The target is a JAB domain-containing protein from Candidatus Bathyarchaeota.

Target sequence: MISDLDKVILIERAVIESVLSYAQMLHPREAILLLKGKVDKQRILVNDTWIPPLATHGNTFSTFPLHMLPMDFSIIGVAHSHPSGALRPSVTDLNKFYGRVMVIVAYPYRSEKNIAIFDREGNRLKYEIV

Starting minibinder sequence: SERVRYLYSLLEEFFRNGELNISLARVLIRMLIRQYASIQGEDVDSEILAEIDNLDDPDAVERAIRRFKAAAQ

The predicted pose of the binder on its target:
Amino acid sequence: MISDLDKVILIERAVIESVLSYAQMLHPREAILLLKGKVDKQRILVNDTWIPPLATHGNTFSTFPLHMLPMDFSIIGVAHSHPSGALRPSVTDLNKFYGRVMVIVAYPYRSEKNIAIFDREGNRLKYEIV
Amino acid sequence: SERVRYLYSLLEEFFRNGELNISLARVLIRMLIRQYASIQGEDVDSEILAEIDNLDDPDAVERAIRRFKAAAQ
Repeated sequence: MISDLDKVILIERAVIESVLSYAQMLHPREAILLLKGKVDKQRILVNDTWIPPLATHGNTFSTFPLHMLPMDFSIIGVAHSHPSGALRPSVTDLNKFYGRVMVIVAYPYRSEKNIAIFDREGNRLKYEIV
Repeated sequence: SERVRYLYSLLEEFFRNGELNISLARVLIRMLIRQYASIQGEDVDSEILAEIDNLDDPDAVERAIRRFKAAAQ
């Protein structure tokens, strides 16, 4: 969304570490994390992760039942891993966009260089680590 | 909960096999502690977080994983 492109996106360091670490533990299976935070006129803040109740063995992001998530306005996005190393969303990924941001973490999951954030249209968003 | 305990078992296995270093293990333990506290509707005990930050050898990490797994009913 154009309005979210104008917002400052802030991600806490702990969220970055959790996303990288959880993806590493599950590799080569896809990791799926809910992203929690706050959104206002000026910013999107991502300050927590939540392991989804339905993220068990056998789910990939494409098969994950996002529609069964509880209504929780603090859930502002979803992160999922790409074991292939691709740091871009597929069309299937974009069709499963949830919330305000999509975070992709790609193999080898070593640093922020392996993390990218996208809007619903697949535009890459800038962000700051806090 | 059963899922948190399963994740602790996976963490223990990968750590023992040398697939995770101490730094990554600490991050994952913190995630699971926060997740369990949230499920229970509680704040995370700051003393537990400080203990996790001070885990600096493999035996301490393994003991912590076992203890936190047992506490995660």

All structures and outcomes here are computed predictions, and none has been tested experimentally.

Binder R34 forms a salt bridge with target D48, while binder Q35 touches target W50 and I51 and hydrogen-bonds to the I51 backbone. Is R34Y/Q35W predicted to harm or help the complex?

It is very harmful, so the starting design remains the parent sequence. No reliable bound arrangement emerges. Two bulky rings may crowd this target strand, though their effects cannot be separated.

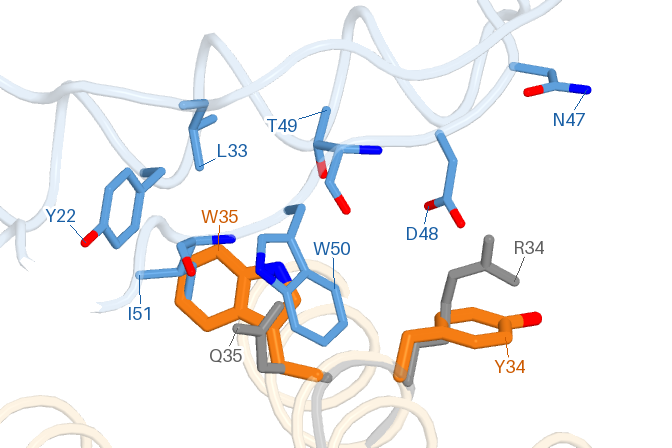
R34Y/Q35W is overlaid on the parent's pose near target D48, W50 and I51, with old side chains gray, new ones orange and target residues blue. Only one of the repeated predictions is pictured each time, with dashes for its possible hydrogen bonds; only those that persist from model to model count as bonds in the text.

Binder L11 grazes target M25, binder F14 rests on it, and binder L28 contacts target S21, Y22 and M25. Is predicted binding stronger or weaker with L11F/F14Y/L28R?

Much weaker, and the mutant is dropped. It cannot be placed confidently on the target. One plausible cause is that arginine brings a charge into a largely nonpolar contact.

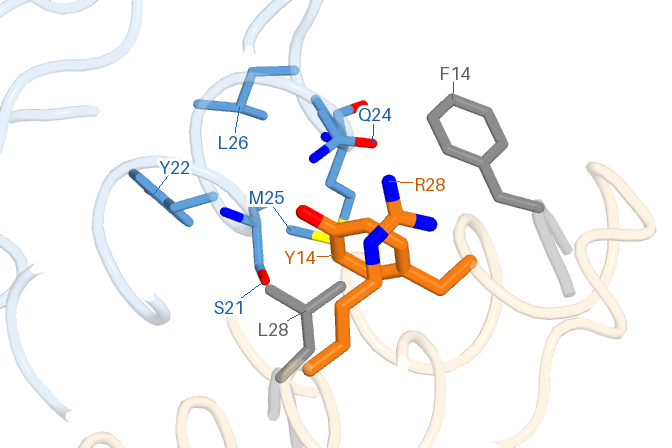
L28R and F14Y are overlaid on the parent's pose near target S21, Y22 and M25.

Binder R3 touches target P53 and hydrogen-bonds to the P52 backbone, while binder S23 has no lasting target contact. Could you say whether R3E/S23K is favourable for predicted binding?

Yes, highly favourable, and this mutant becomes the parent sequence. Binder E3 lies against target P53 and L54, and binder L20 gains contact with target M25. Since binder K23 stays off the interface, position 3 is the likelier contributor, although neither substitution is tried alone.

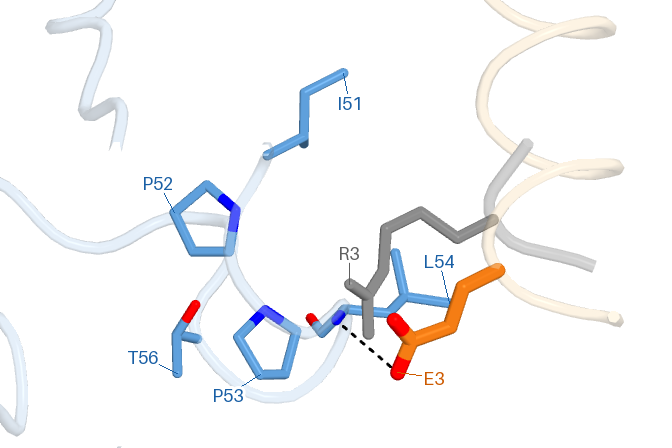
R3E is shown beside target P52, P53 and L54.

Binder E3 touches target P53 and L54, binder L32 brushes target I51, and binder I39 rests on target W50. Briefly, what does E3H/L32F/I39L do to predicted binding?

It improves it, and all three substitutions enter the parent sequence. Binder H3 contacts target I51, P53 and T56, hydrogen-bonding to T56. Binder F32 reaches target Y22, M25 and I51, while binder L39 keeps the W50 contact. The phenyl ring may fill nonpolar space better, but the histidine could also contribute.

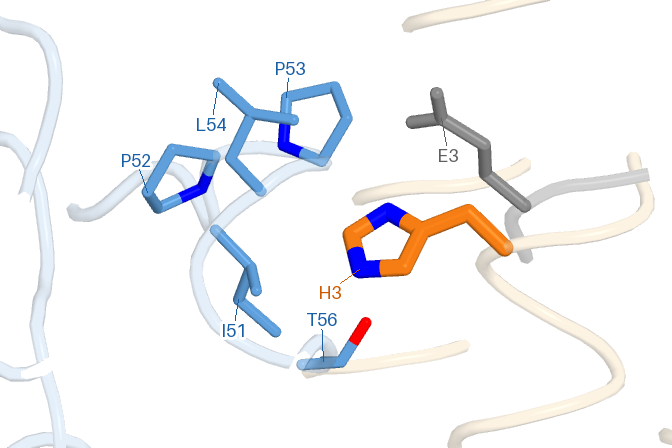
E3H is shown with target I51, P53 and T56.

Binder F14 lies against target M25, and binder S38 against target W50. Is F14K/S38K expected to make the binder stickier?

Yes, much stickier, and this mutant is now the parent sequence. Binder K14 still touches target M25 and hydrogen-bonds to the M25 and H27 backbones. Binder K38 keeps target W50, adding a salt bridge to D48 and a hydrogen bond to the T49 backbone. Lysine plausibly suits both sites because its carbon chain covers nonpolar surface while its charged tip reaches oxygen atoms.

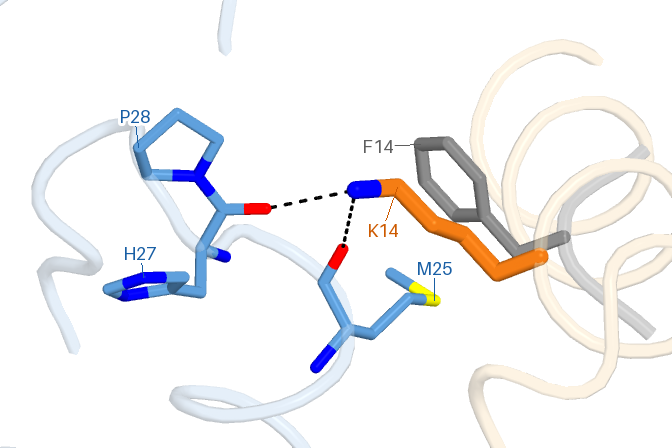
F14K is shown beside target M25, H27 and P28.

Binder L24 contacts target S21 and Q24, and binder F32 contacts target M25 and I51. Is L24F/F32L harmful or helpful to the modelled complex?

Neither; it is roughly neutral, and the parent sequence stays. Binder F24 additionally reaches target L20, whereas binder L32 only skims target I51. A gain at one site may offset a loss at the other.

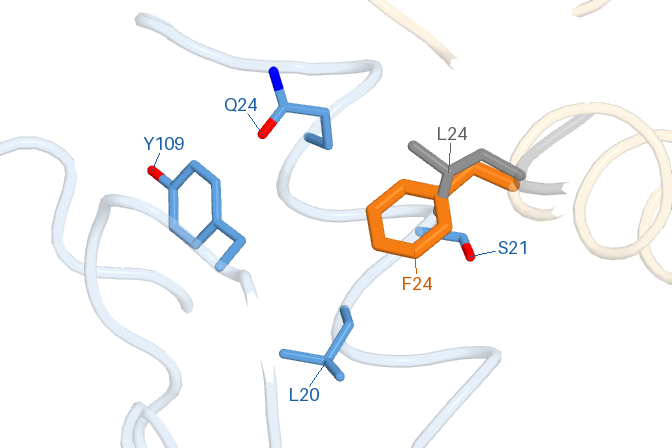
L24F is shown with target L20, S21 and Q24.

Binder H3 touches target P53 and hydrogen-bonds to the I51 backbone, while binder L7 meets target I51 and L54. Which word fits the predicted binding of H3F/L7V, stronger or weaker?

Neither; it is about equal, and the mutant is not kept. Binder F3 rests on target I51, binder V7 only grazes target M25, and binder F32 picks up target Y22. The histidine's hydrogen bond appears dispensable, perhaps because other packing compensates.

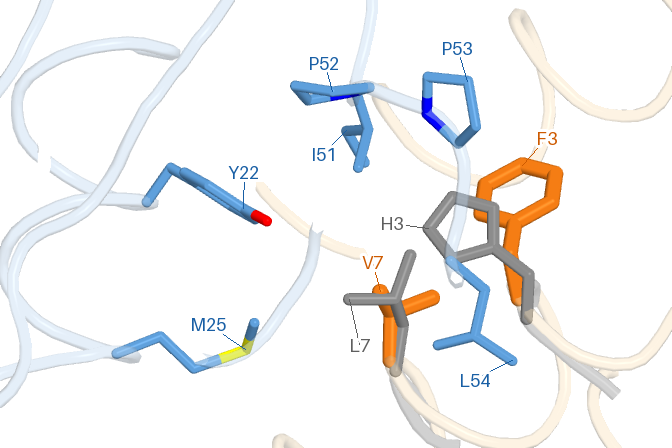
H3F/L7V is shown near target M25, I51, P53 and L54.

Binder L24 touches target S21 and Q24, and binder M31 sits among target S18, Y22, L33 and I51. Binder Q35 contacts target W50 and I51, hydrogen-bonding to the latter's backbone. Would you expect L24Q/M31T/Q35V to favour binding?

The prediction is neutral, leaving the parent sequence unchanged. Binder Q24 makes only faint contact, binder T31 hydrogen-bonds to target S18, and binder V35 retains target W50. New hydrogen bonds, including one from binder Y6 to target R29, may balance the lost packing.

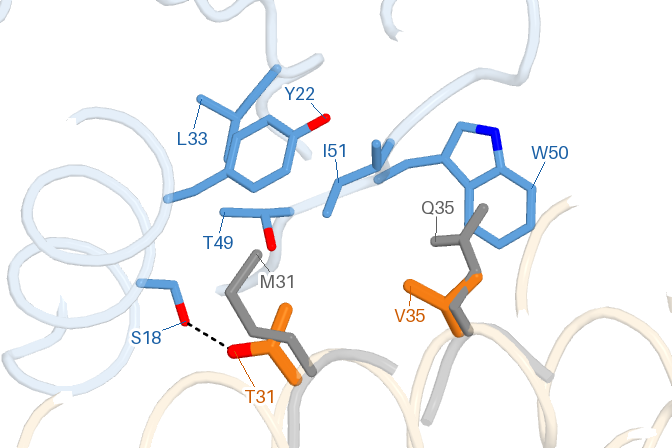
M31T and Q35V are shown with target S18, Y22, W50 and I51.

Binder K14 hydrogen-bonds to the backbone of target M25 and H27, binder L24 touches target S21 and Q24, and binder R34 pairs with target D48. In short, how does K14R/L24Q/R34K affect predicted binding?

It has no clear effect, so the parent sequence stands. Binder R14 keeps the backbone bonds and binder K34 keeps the salt bridge, while binder Q24 hardly meets the target. Either long, positive side chain seems to serve at position 14.

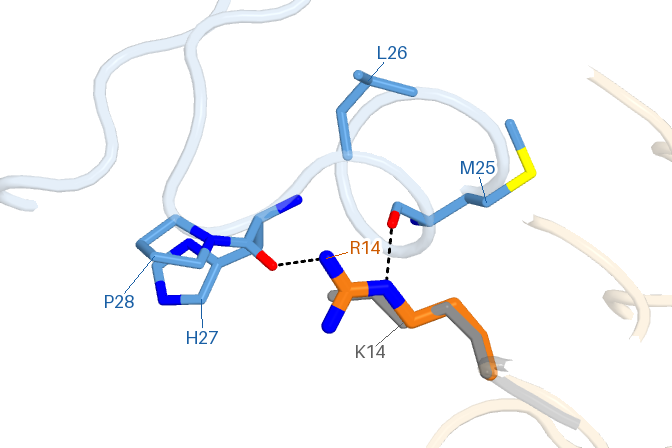
K14R is shown beside target M25, L26 and H27.

Binder L10 lies on target M25 and L26, and binder L28 on target S21, Y22 and M25. Does L10R/L28Q make the modelled binder stickier?

No, far less sticky, and the mutant is discarded. Both new residues keep those neighbours. Binder R10 adds hydrogen bonds to the backbone of target M25, L26 and H27, and binder Q28 adds one to target S21. However, R10 approaches the positive target R29, and repulsion plus the cost of burying polar groups probably outweighs the added bonds.

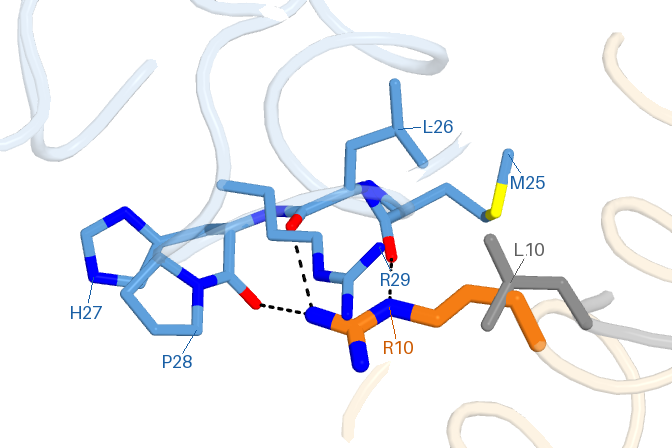
L10R is shown with target M25, L26, H27 and R29.

In a binder loop, E19 brushes target Q24, and its neighbour L20 contacts target Q24 and M25. Is E19D/L20V predicted to be harmful or helpful?

Roughly neutral, and the parent sequence is retained. Binder D19 makes a backbone hydrogen bond to target Q24, while binder V20 keeps only target M25. This loop seems to tolerate shorter side chains of similar chemistry.

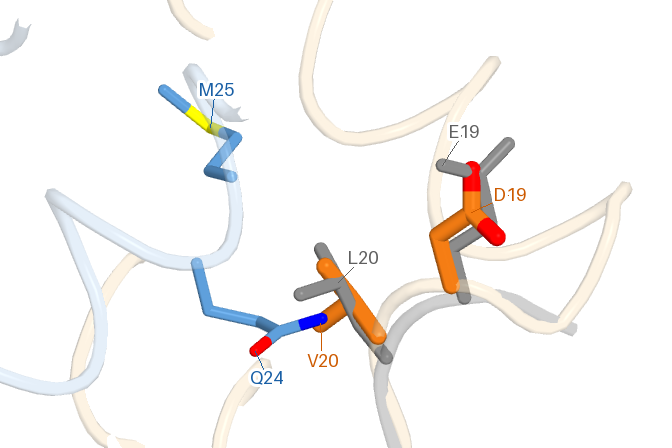
E19D/L20V is shown beside target Q24 and M25.

Binder E19 lightly touches target Q24, and binder R34 forms its salt bridge with target D48. Is the computed binding of E19D/R34K stronger or weaker?

About equal, so neither substitution is kept. Binder D19 remains a glancing contact, and binder K34 has no steady partner in this mutant. The salt bridge from position 34 may matter little while binder K38 also pairs with target D48.

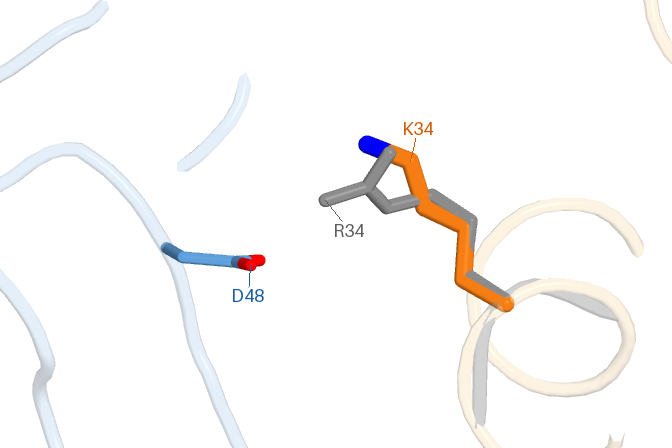
R34K is shown with target D48.

Binder Y6 rests on target L54, and binder L28 on target S21, Y22 and M25. Could you say whether Y6K/L28K is a favourable change for predicted binding?

No, it is strongly unfavourable, and the parent sequence stays. The mutant has no dependable placement on the target. Burying a charge at position 28 is a likely problem, though losing the tyrosine may also hurt.

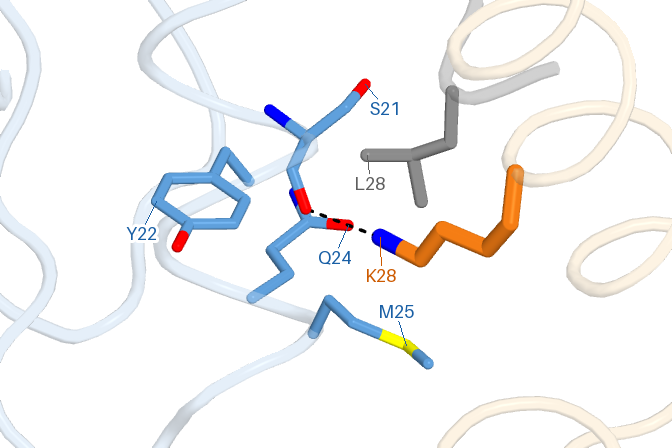
L28K is shown near target S21, Y22 and M25.

Binder L24 touches target S21 and Q24, while binder K38 engages target D48, W50 and the T49 backbone. Briefly, what does L24Q/K38R mean for predicted binding?

Essentially no change, and the mutant is set aside. Binder Q24 makes little contact. Binder R38 preserves the salt bridge to target D48 and the packing on W50, which may explain why it is tolerated despite nearing the positive target K36.

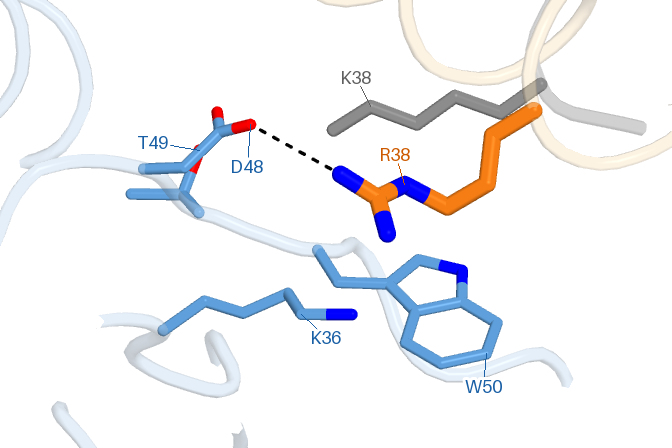
K38R is shown with target K36, D48, T49 and W50.

Binder E19 skims target Q24, and binder V27 contacts target E17 and S21. Is E19D/V27T predicted to make the binder stickier?

No, about equally sticky, so the parent sequence holds. Binder D19 still only skims the target, and binder T27 keeps valine's partners. Threonine has nearly the same shape, and these polar neighbours probably accommodate its hydroxyl.

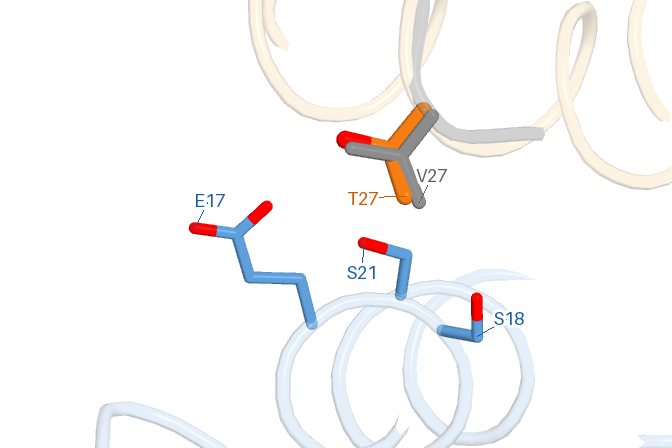
V27T is shown beside target E17, S18 and S21.

Binder K38 engages target D48, T49 and W50, whereas binder D57, in a loop, and R67, in the fourth helix, lack steady target contacts. Does K38R/D57T/R67K harm or help the predicted complex?

Neither, and the parent sequence is unchanged. Binder R38 reproduces lysine's interactions, again near target K36, while binder T57 and K67 stay off the interface. The preserved contacts probably account for the similar result.

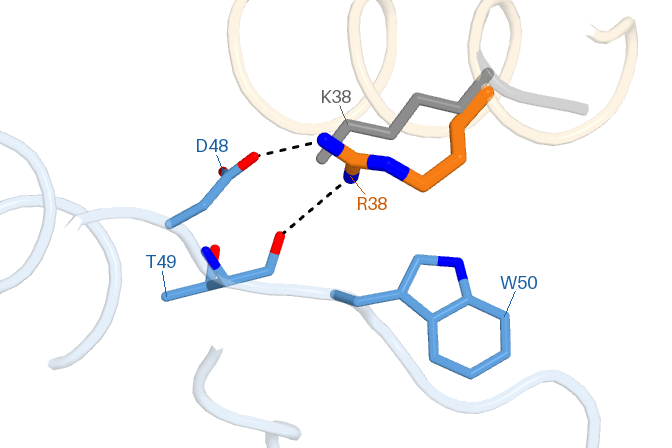
K38R is shown with target D48, T49 and W50.

Binder L11 and K14 both touch target M25, and K14 hydrogen-bonds to the backbone of target M25 and H27. Does L11R/K14F give stronger or weaker predicted binding?

Much weaker, and the mutant is rejected. Binder R11 makes no lasting contact, and binder F14 touches target M25 but cannot supply lysine's hydrogen bonds. Other contacts along the first helix also shift. Losing both the leucine packing and the polar anchor plausibly unsettles that helix.

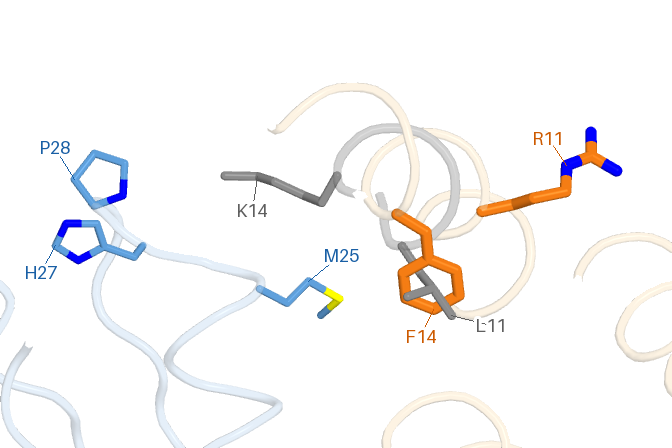
L11R/K14F is shown near target M25, H27 and P28.

Binder L28 sits against target S21, Y22 and M25, and binder L39 against target W50. Would you call L28Q/L39P favourable for predicted binding?

No, it is unfavourable and is not carried forward. Binder Q28 keeps its neighbours and hydrogen-bonds to target S21, but binder P39 loses target W50. Proline may distort the helix, and glutamine may be costly to bury.

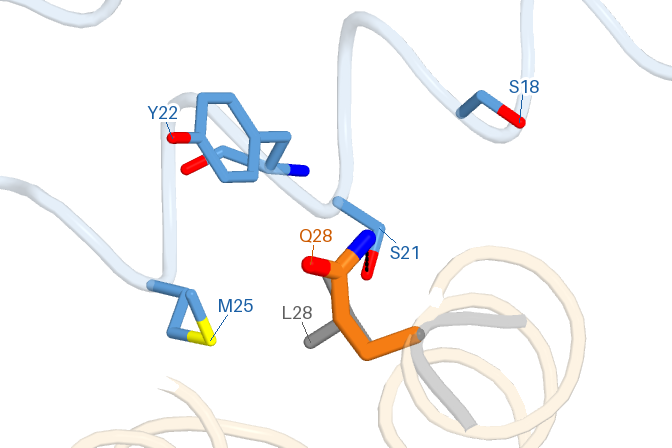
L28Q is shown with target S21, Y22 and M25.

The best design overall carries R3H/F14K/S23K/L32F/S38K/I39L relative to the start. It is predicted to bind far better, with a confidently modelled interface.

Final sequence: SEHVRYLYSLLEEKFRNGELNIKLARVLIRMFIRQYAKLQGEDVDSEILAEIDNLDDPDAVERAIRRFKAAAQ

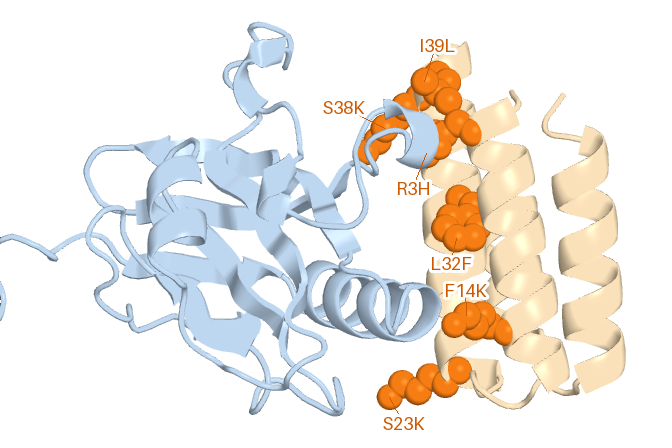
The whole final complex is shown with the target pale blue, the binder pale orange and side chains that differ from the start as orange spheres.

The predictions favour a binder whose first two helices cover target Y22, M25, W50 and I51 with mostly nonpolar side chains. Binder L10, L11, L20, L28 and F32 surround target M25, binder L7 and M31 meet target I51, and binder Q35 and L39 lie on target W50. Around this patch, they favour lysine or arginine at binder position 14, to reach the backbone of target M25 and H27, and at position 38, to pair with target D48. Histidine or phenylalanine serves at binder position 3, and positions 19, 24 and 27 accept some variety, as do 31 and 35 when given smaller side chains.

Because the substitutions come in groups, individual blame remains an inference. The most consistent warning is against a charged or polar residue at binder position 28, since every such mutant is predicted to bind worse, even when it gains hydrogen bonds. The predictions also disfavour mutants with arginine at binder position 10 or 11, phenylalanine at 14, bulky aromatics at both 34 and 35, or proline at 39.